A cysteine, set in a helix among leucines, histidines and arginines, is the most distinctive residue of the site studied here on a histidine kinase from Roseateles, of which the sequence may represent a single domain. All structures and binding outcomes described here came from computation, and none was measured.

Target sequence: MNRELLALLVHDLKNQLGVLEAELSLLVEAPEAEAAHRAHLHCAQLRQRLIAYLTVYATPHARLTAQMEDESPREFLQQMLRVDSRPDGAPLSLDDCTAAPAFWYFDPRLVRLALEAALHNAWRFARSEVRLSAQLEDGFLVLAVEDDGLGLDAKDPAARSSTGLGLELCAAVARAHQLGERQGRVVLKPRDAAQRQRGTRFEIWLP

Starting design, a 71-residue minibinder: SDDDDEEFLRDLIILLELLFKYAKQSDELKEEADEMEEKASSSEEKEEALNFLISIIKSNIADIRGVLDKL

Predicted complex (target, then binder):
Amino acid sequence: MNRELLALLVHDLKNQLGVLEAELSLLVEAPEAEAAHRAHLHCAQLRQRLIAYLTVYATPHARLTAQMEDESPREFLQQMLRVDSRPDGAPLSLDDCTAAPAFWYFDPRLVRLALEAALHNAWRFARSEVRLSAQLEDGFLVLAVEDDGLGLDAKDPAARSSTGLGLELCAAVARAHQLGERQGRVVLKPRDAAQRQRGTRFEIWLP
Amino acid sequence: SDDDDEEFLRDLIILLELLFKYAKQSDELKEEADEMEEKASSSEEKEEALNFLISIIKSNIADIRGVLDKL
């Protein structure tokens, strides 16, 4: 079963490599902003496919090892806002980060992978907004992605399958972050616990 | 087998590092696209920088294809 999924992912990856190479060749011939944006869109699509492939490969065989760096959570999320926005999707915004610590230790490459997987799922279901936020809670840095979609109880089977793969990668990234007895973790919950707002909130907790 | 497990882990590490390199290159392409839209003009220096970035992306594509072909 995993072998059949892997073969499908490899075939899809090879197709996407060809599409991207063709777009890059067109960009060389006609260096225009529209062509550059199209090439970037195909780069983003290929990246999501590579994340899925990595998730299938990594889950059964290896634990990720975090390379901790001293990061600014606000600047880290601001950079994601600049490079991960989708012009054809719901707008991405960054909430006020006054509750976030000025600096925190985490692996920015791994955490970006996790948040990109969360953003990918948020954009699939969002109606009009996707939000990033950072805060300090119980001695953890909490980075969050919120959307205003239908939430976790959507009955789309493809949405359930895709959410499961993305969540598994995020959990592996969180597990790679440990400080003493404090273990990184993920939380997926409704936006409003009182059930008065629609949407989903994803959190990654970094010790 | 042990040899297969070790080669699998090596390929996984290689793919992860290629993904990190690819993310950086994709970010640079986004920045170039945004600059091209803002200025509405180009220069020989900007075209040379773009072509160099494209050549780096194509090289990384070839590396990714090499890993996938082993699978």
């Amino acid at each position: 079963m995993n072998r059949e999924l892997l073969a499908l992912l490899v075939h899809d990856l090879k197709n996407q490599l060809g599409v991207l190479e063709a777009e890059l060749s067109l960009l060389v011939e006609a260096p225009e902003a529209e062509a550059a944006h199209r090439a970037h869109l195909h780069c983003a699509q290929l990246r999501q496919r590579l994340i899925a492939y990595l998730t299938v490969y990594a889950t059964p065989h290896a634990r990720l090892t975090a390379q901790m760096e001293d990061e600014s959570p606000r600047e880290f999320l601001q950079q994601m806002l600049r490079v991960d926005s989708r012009p054809d999707g719901a707008p991405l915004s960054l909430d006020d980060c006054t509750a976030a610590p000025a600096f925190w230790y985490f692996d920015p490459r791994l955490v970006r992978l996790a948040l990109e997987a969360a953003l990918h799922n948020a954009w699939r279901f969002a109606r009009s907004e996707v939000r990033l936020s950072a805060q300090l809670e119980d001695g953890f840095l909490v980075l969050a992605v919120e959307d205003d979609g239908l939430g976790l109880d959507a009955k789309d089977p493809a949405a359930r399958s895709s959410t499961g793969l993305g969540l598994e990668l995020c959990a592996a990234v969180a597990r790679a972050h440990q400080l003493g007895e404090r273990q990184g973790r993920v939380v997926l919950k409704p936006r409003d616990a009182a059930q008065r707002q629609r949407g989903t909130r994803f959190e990654i907790w970094l010790p | 087998s042990d040899d297969d497990d070790e080669e699998f882990l090596r390929d996984l590490i290689i793919l992860l590092e290629l993904l990190f390199k690819y993310a950086k290159q994709s970010d640079e392409l986004k920045e170039e696209a945004d600059e091209m839209e803002e200025k509405a003009s180009s220069s020989e220096e900007k075209e040379e920088a773009l072509n160099f970035l494209i050549s780096i992306i194509k090289s990384n594509i070839a590396d990714i294809r090499g890993v996938l072909d082993k699978l």

The binder's two helices were modelled against a largely helical surface of the target. Mutations always refer to the binder, and each variant was made from and compared with the working design, the best obtained up to that point.

The affinity of the Phe8→Leu, Ala23→Ser variant was estimated to be close to that of the starting design, which was kept. In the first helix, Phe8 had lain against target Tyr57 and His61, whereas leucine met Met1, Arg3 and Leu6. Position 23 traded packing on target Arg47 for a backbone hydrogen bond to His40, so gains and losses may have balanced.

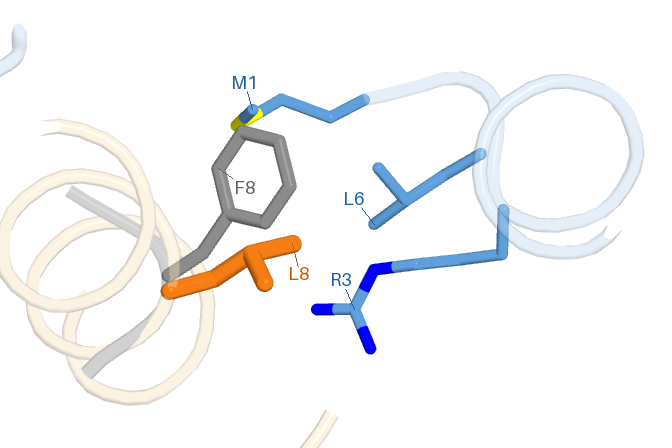
Phe8→Leu near target Met1, Arg3 and Leu6, with the old binder overlaid on the new pose and the old side chain gray, the new one orange and target residues blue. Dashes in these pictures mark polar contacts in a single prediction; the text counts only contacts that most of the models share.

The predicted effect of Lys30→Pro with Ile64→Val was severely detrimental. Position 30 moved from target His40 to Ala36, and the shorter valine kept target Leu17 but lost Leu50. The pose shifted, and binder Glu17 lost its salt bridge to target Arg109. Proline may have distorted the first helix, although neither mutation was tested alone.

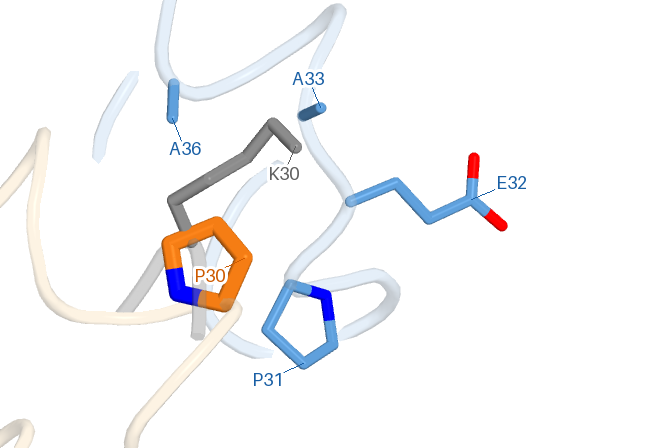
Lys30→Pro near target Pro31, Glu32, Ala33 and Ala36, with the old binder overlaid.

Glu47→His with Leu71→Ile rendered the binder neither more nor less potent in the prediction, and neither was retained. Histidine rested on target Pro31 as glutamate had. At the binder's C-terminus, isoleucine kept target Tyr53 but not Tyr57, apparently at little cost.

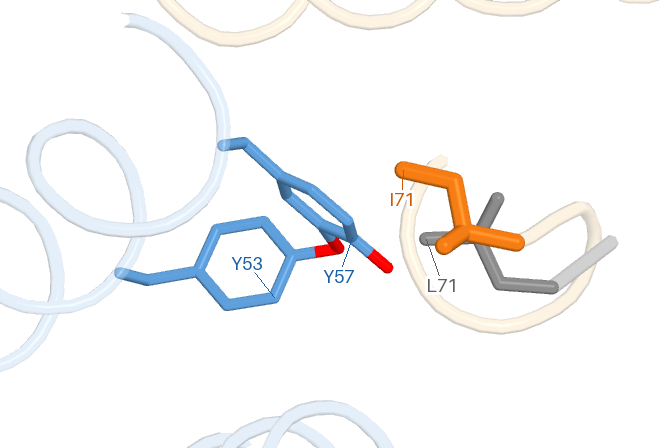
Leu71→Ile with target Tyr53 and Tyr57.

Computed binding after Phe20→Met was weaker. The phenyl ring had covered target Arg109 and Leu113, but methionine reached only Arg109, and contacts near both ends of the binder also disappeared. A flexible chain was perhaps a poor substitute for a broad, rigid ring.

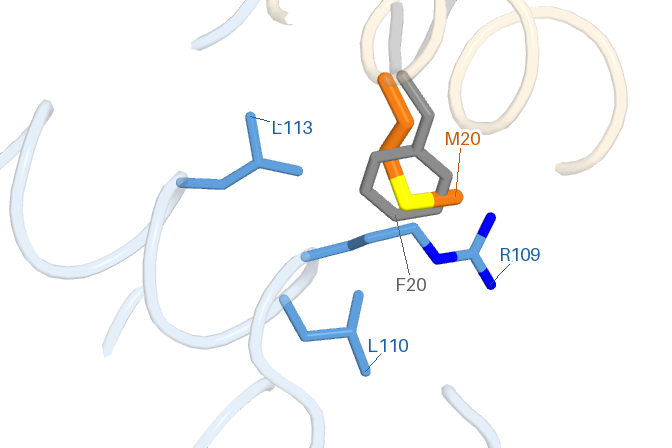
Phe20→Met with target Arg109, Leu110 and Leu113.

The Leu12→Met, Ala33→Gln variant had a lower estimated affinity than the working design. Methionine retained target Leu54 but lost Tyr57, while position 33 left target Ala36 and His37 for the loop residues Pro31 and Glu32. The binder adopted a different pose, possibly because glutamine did not fit where alanine had, but the two effects could not be separated.

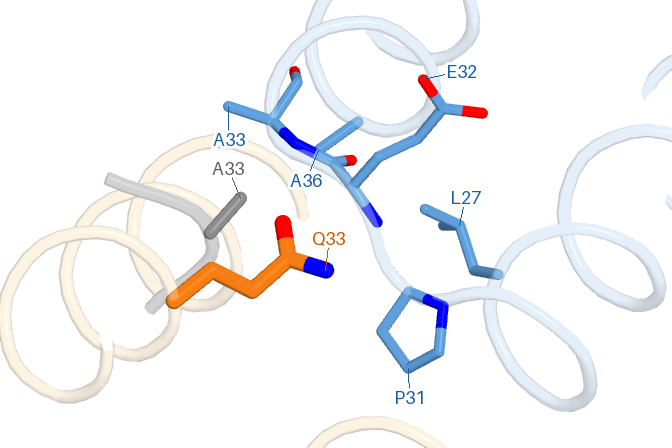
Ala33→Gln near target Pro31, Glu32 and Ala36, with the old binder overlaid.

The expected effect of Leu15→Tyr with Ala62→Ser was beneficial, and this variant became the working design. Leu15 had packed against target Tyr53, whereas tyrosine only grazed Leu54; position 62 had no consistent partner before or after. The pose shifted, allowing binder Asp5 a salt bridge to target Arg3 and bringing binder Phe8 onto target Arg3 and Leu6. The benefit may have come from this repositioning, and could not be assigned to either mutation.

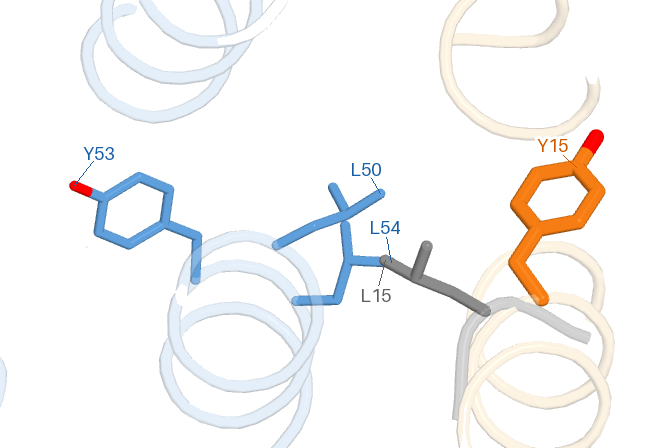
Leu15→Tyr with target Leu50, Tyr53 and Leu54.

Asn60→Ile rendered the binder less potent in the model. This second-helix position kept its contact with target Cys43 and added Arg47. However, binder Leu19 lost target Arg47, and the hydrogen bonds from binder Ser26 and Lys30 to target His40 and His37 broke. The branched side chain may have disturbed its neighbours' contacts.

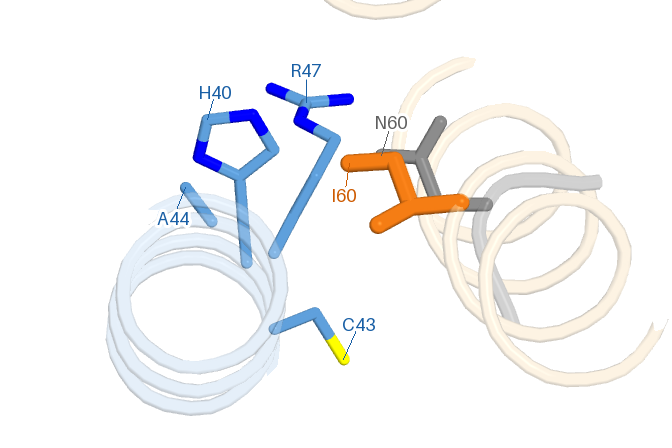
Asn60→Ile with target His40, Cys43 and Arg47.

Predicted binding after Leu9→Asp was essentially the same, so leucine stayed. Leucine had packed on target Tyr57 and His61, whereas aspartate hydrogen-bonded to Tyr57 and touched His61 and Ala62. The new polar bond plausibly offset the lost hydrophobic surface.

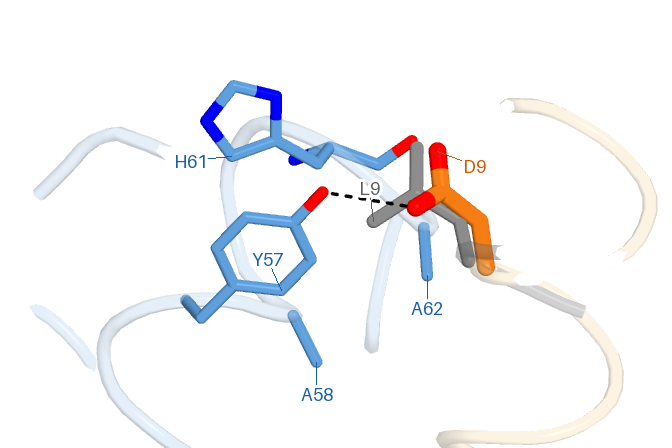
Leu9→Asp with target Tyr57, His61 and Ala62.

The affinity of the Tyr22→Leu variant was estimated to be below that of the working design. Tyrosine had only brushed target Arg47, while leucine packed on both Cys43 and Arg47. The pose shifted, however, and binder Asp5 and Phe8 lost their hold on target Arg3 and Leu6, which may have outweighed the local gain.

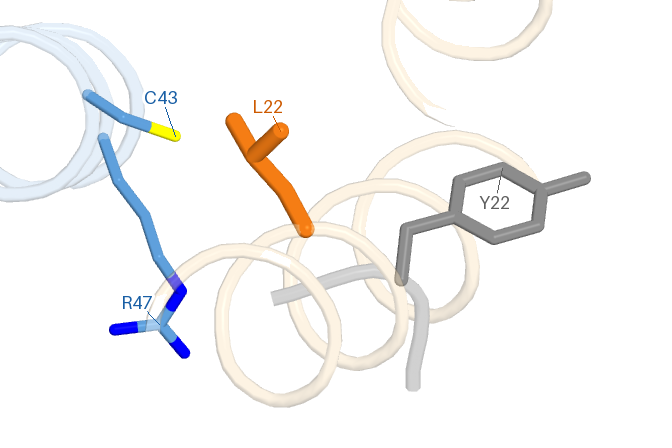
Tyr22→Leu near target Cys43 and Arg47, with the old binder overlaid.

No effect on affinity was expected from Glu37→Leu, and it was not adopted. Glutamate had hydrogen-bonded to target His37, which leucine scarcely reached. That bond therefore seemed to contribute little.

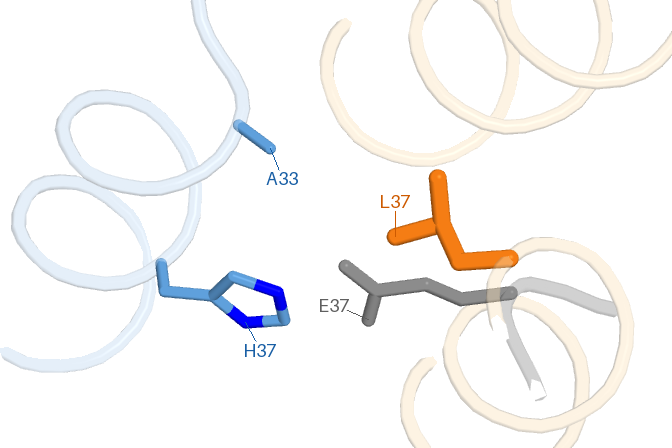
Glu37→Leu with target Ala33 and His37.

Phe8→Leu with Ile13→Ala rendered the binder less potent, according to the prediction. Leucine kept target Tyr57 and gained His61, but gave up Arg3 and Leu6; alanine lost isoleucine's faint contact with target Ala58. The pose shifted and the salt bridge from binder Asp5 to target Arg3 broke, suggesting that the two smaller side chains together anchored this end less well.

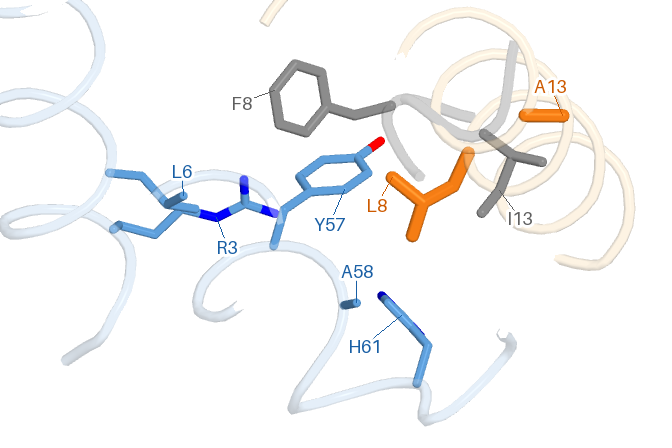
Phe8→Leu and Ile13→Ala with target Arg3, Leu6, Tyr57, Ala58 and His61.

Modelled binding after Glu37→Asn was stronger, and the mutation was carried into the working design. The hydrogen bond to target His37 disappeared, and asparagine found no lasting partner. The contacts did not explain the gain, nor did removal of the charge alone, since leucine had brought no benefit.

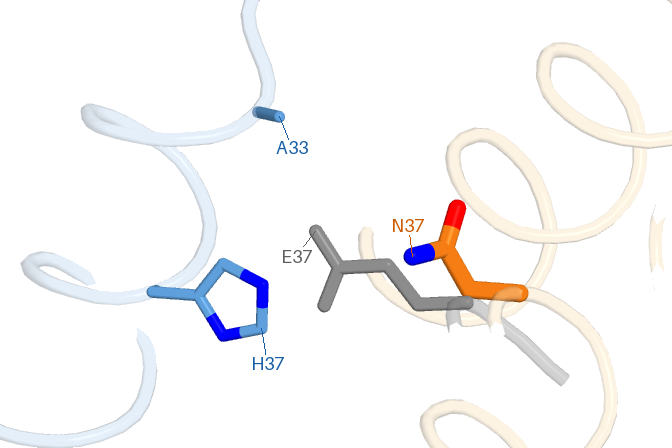
Glu37→Asn with target Ala33 and His37.

The Leu9→Tyr variant's estimated affinity was lower than that of the working design. Leucine now lay on target Tyr57 and Ala58; tyrosine packed on Tyr57, His61 and Arg63 and hydrogen-bonded to His61. These added contacts did not account for the decline. Because aspartate had been tolerated, the ring's bulk was a likelier cause than its polarity.

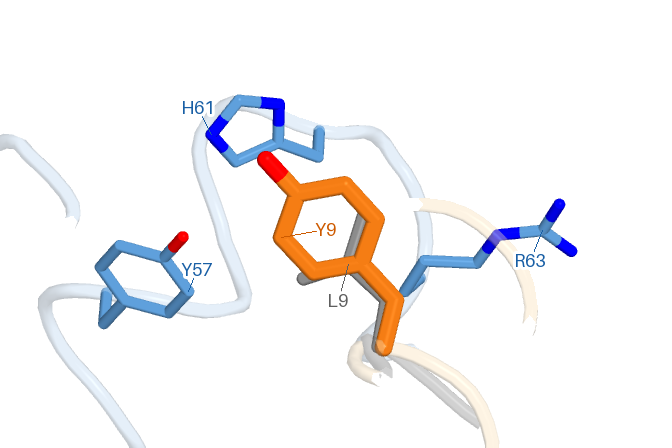
Leu9→Tyr near target Tyr57, His61 and Arg63, with the old binder overlaid.

The computed effect of Leu68→Glu was strongly detrimental. Near the end of the second helix, leucine had nestled among target Leu13, Lys14, Leu17 and Leu50. Glutamate exchanged Leu50 for Val10 and formed no salt bridge with Lys14, while binder Phe8 and Leu9 lost target Tyr57. Placing an unpaired charge in this hydrophobic patch probably carried a heavy desolvation cost.

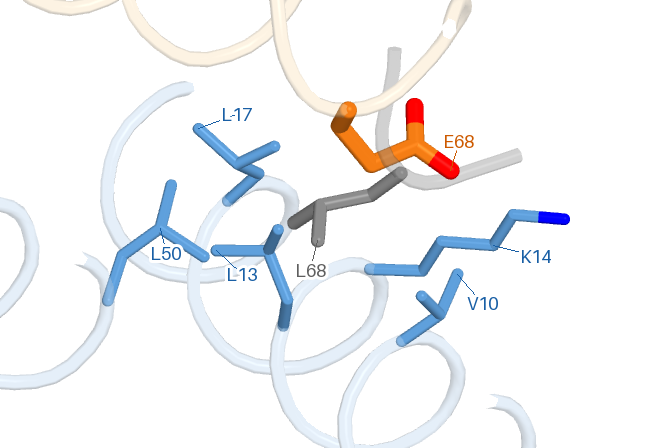
Leu68→Glu with target Val10, Leu13, Lys14, Leu17 and Leu50.

Phe8→Leu with Ala23→Gln rendered the binder far less potent in the model. Leucine retained target Arg3 and Tyr57 but not Leu6. Position 23 moved from target Arg47 to Arg112, and binder Leu19 also lost target Arg47. Since Phe8→Leu had been tolerated alongside a small serine at position 23, glutamine's size may have mattered, although that earlier variant had a different background.

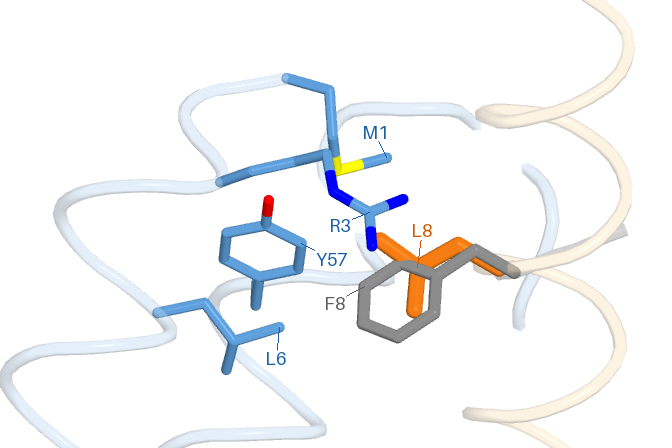
Phe8→Leu near target Met1, Arg3, Leu6 and Tyr57, with the old binder overlaid.

Binding after Leu53→Glu was predicted to be weaker. This second-helix leucine had spanned target Ala36, His37 and His40, but glutamate kept only Ala36. Binder Ser26 and Lys30 also lost their hydrogen bonds to the two histidines, which appeared to prefer a nonpolar neighbour here.

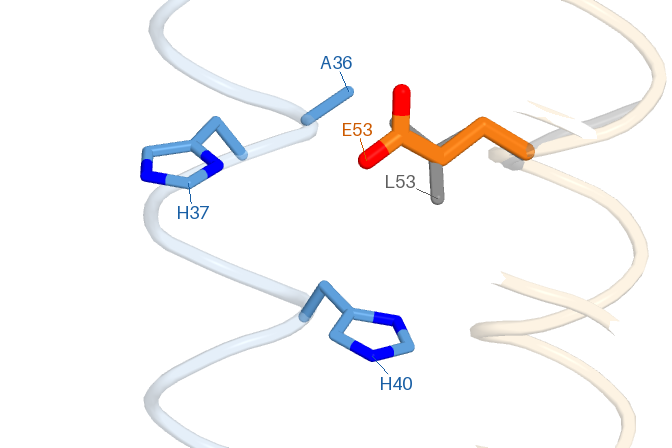
Leu53→Glu near target Ala36, His37 and His40, with the old binder overlaid.

The affinity of the Asn51→Trp variant was estimated to fall short of the working design's. Asparagine had only skimmed target Pro31, whereas tryptophan packed on Val28 and Pro31. At the far end of the interface, binder Leu9 exchanged target Ala58 for His61. The contacts gave no clear reason for the decline.

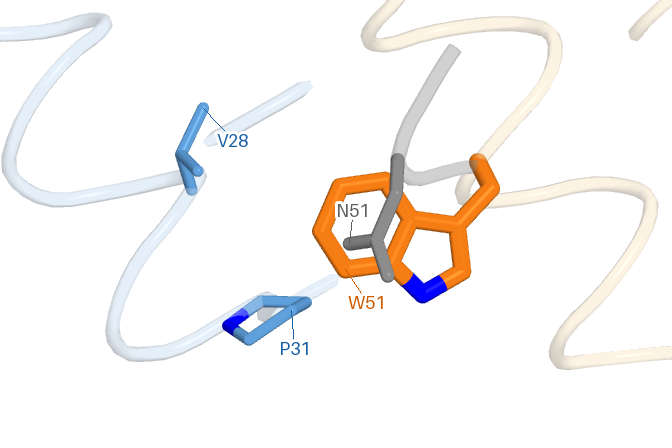
Asn51→Trp with target Val28 and Pro31.

The expected effect of Ser26→His with Ile64→Leu was detrimental. Serine's hydrogen bond to target His40 gave way to glancing contacts with His40 and Arg47. Leucine kept isoleucine's partners, target Leu17, Cys43 and Arg47, and added Leu46, but binder Val67 lost target Leu50. Either the missing hydrogen bond or the altered packing could have been responsible.

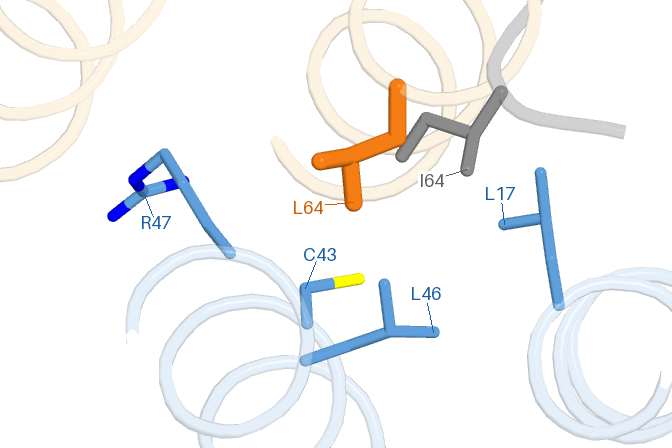
Ile64→Leu with target Leu17, Cys43, Leu46 and Arg47.

The best design overall carried Leu15→Tyr, Ala62→Ser and Glu37→Asn. Its predicted binding was far stronger than that of the starting design, and its interface was modelled with confidence.

Final design: SDDDDEEFLRDLIIYLELLFKYAKQSDELKEEADEMNEKASSSEEKEEALNFLISIIKSNISDIRGVLDKL

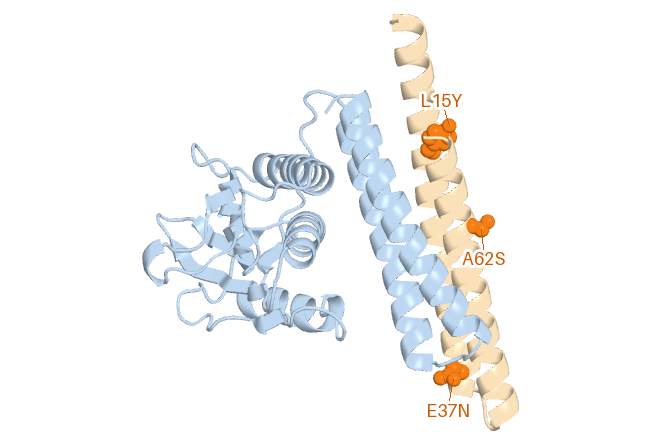
The whole final complex, with the target pale blue, the binder pale orange and side chains that differ from the start as orange spheres.

Overall, the predictions favored a continuous hydrophobic face across both binder helices. On the first, Phe8, Leu12, Leu16, Leu19 and Phe20 covered target Leu6, Leu50, Ile51, Leu54 and Tyr57. On the second, Leu50, Leu53, Ile54, Ile57, Ile61, Ile64 and Leu68 ran from the target's Pro31 loop past Cys43 to Leu13 and Leu17. Polar links supplemented this packing, with binder Asp5 and Arg65 forming salt bridges to target Arg3 and Glu21, and binder Ser26 and Lys30 hydrogen-bonding to target His40 and His37.

Single mutations in the binder favored leucine over glutamate at 53 and especially 68, aromatic rings at 20 and 22, asparagine at 37, 51 and 60, and leucine or aspartate over tyrosine at 9. Paired mutations argued, less directly, for keeping Tyr15 with Ser62, for small residues at 23, 26 and 33, and against proline at 30. The changes to avoid were chiefly charge within the hydrophobic face and added bulk at its margins, where extra local contacts repeatedly accompanied weaker predicted binding.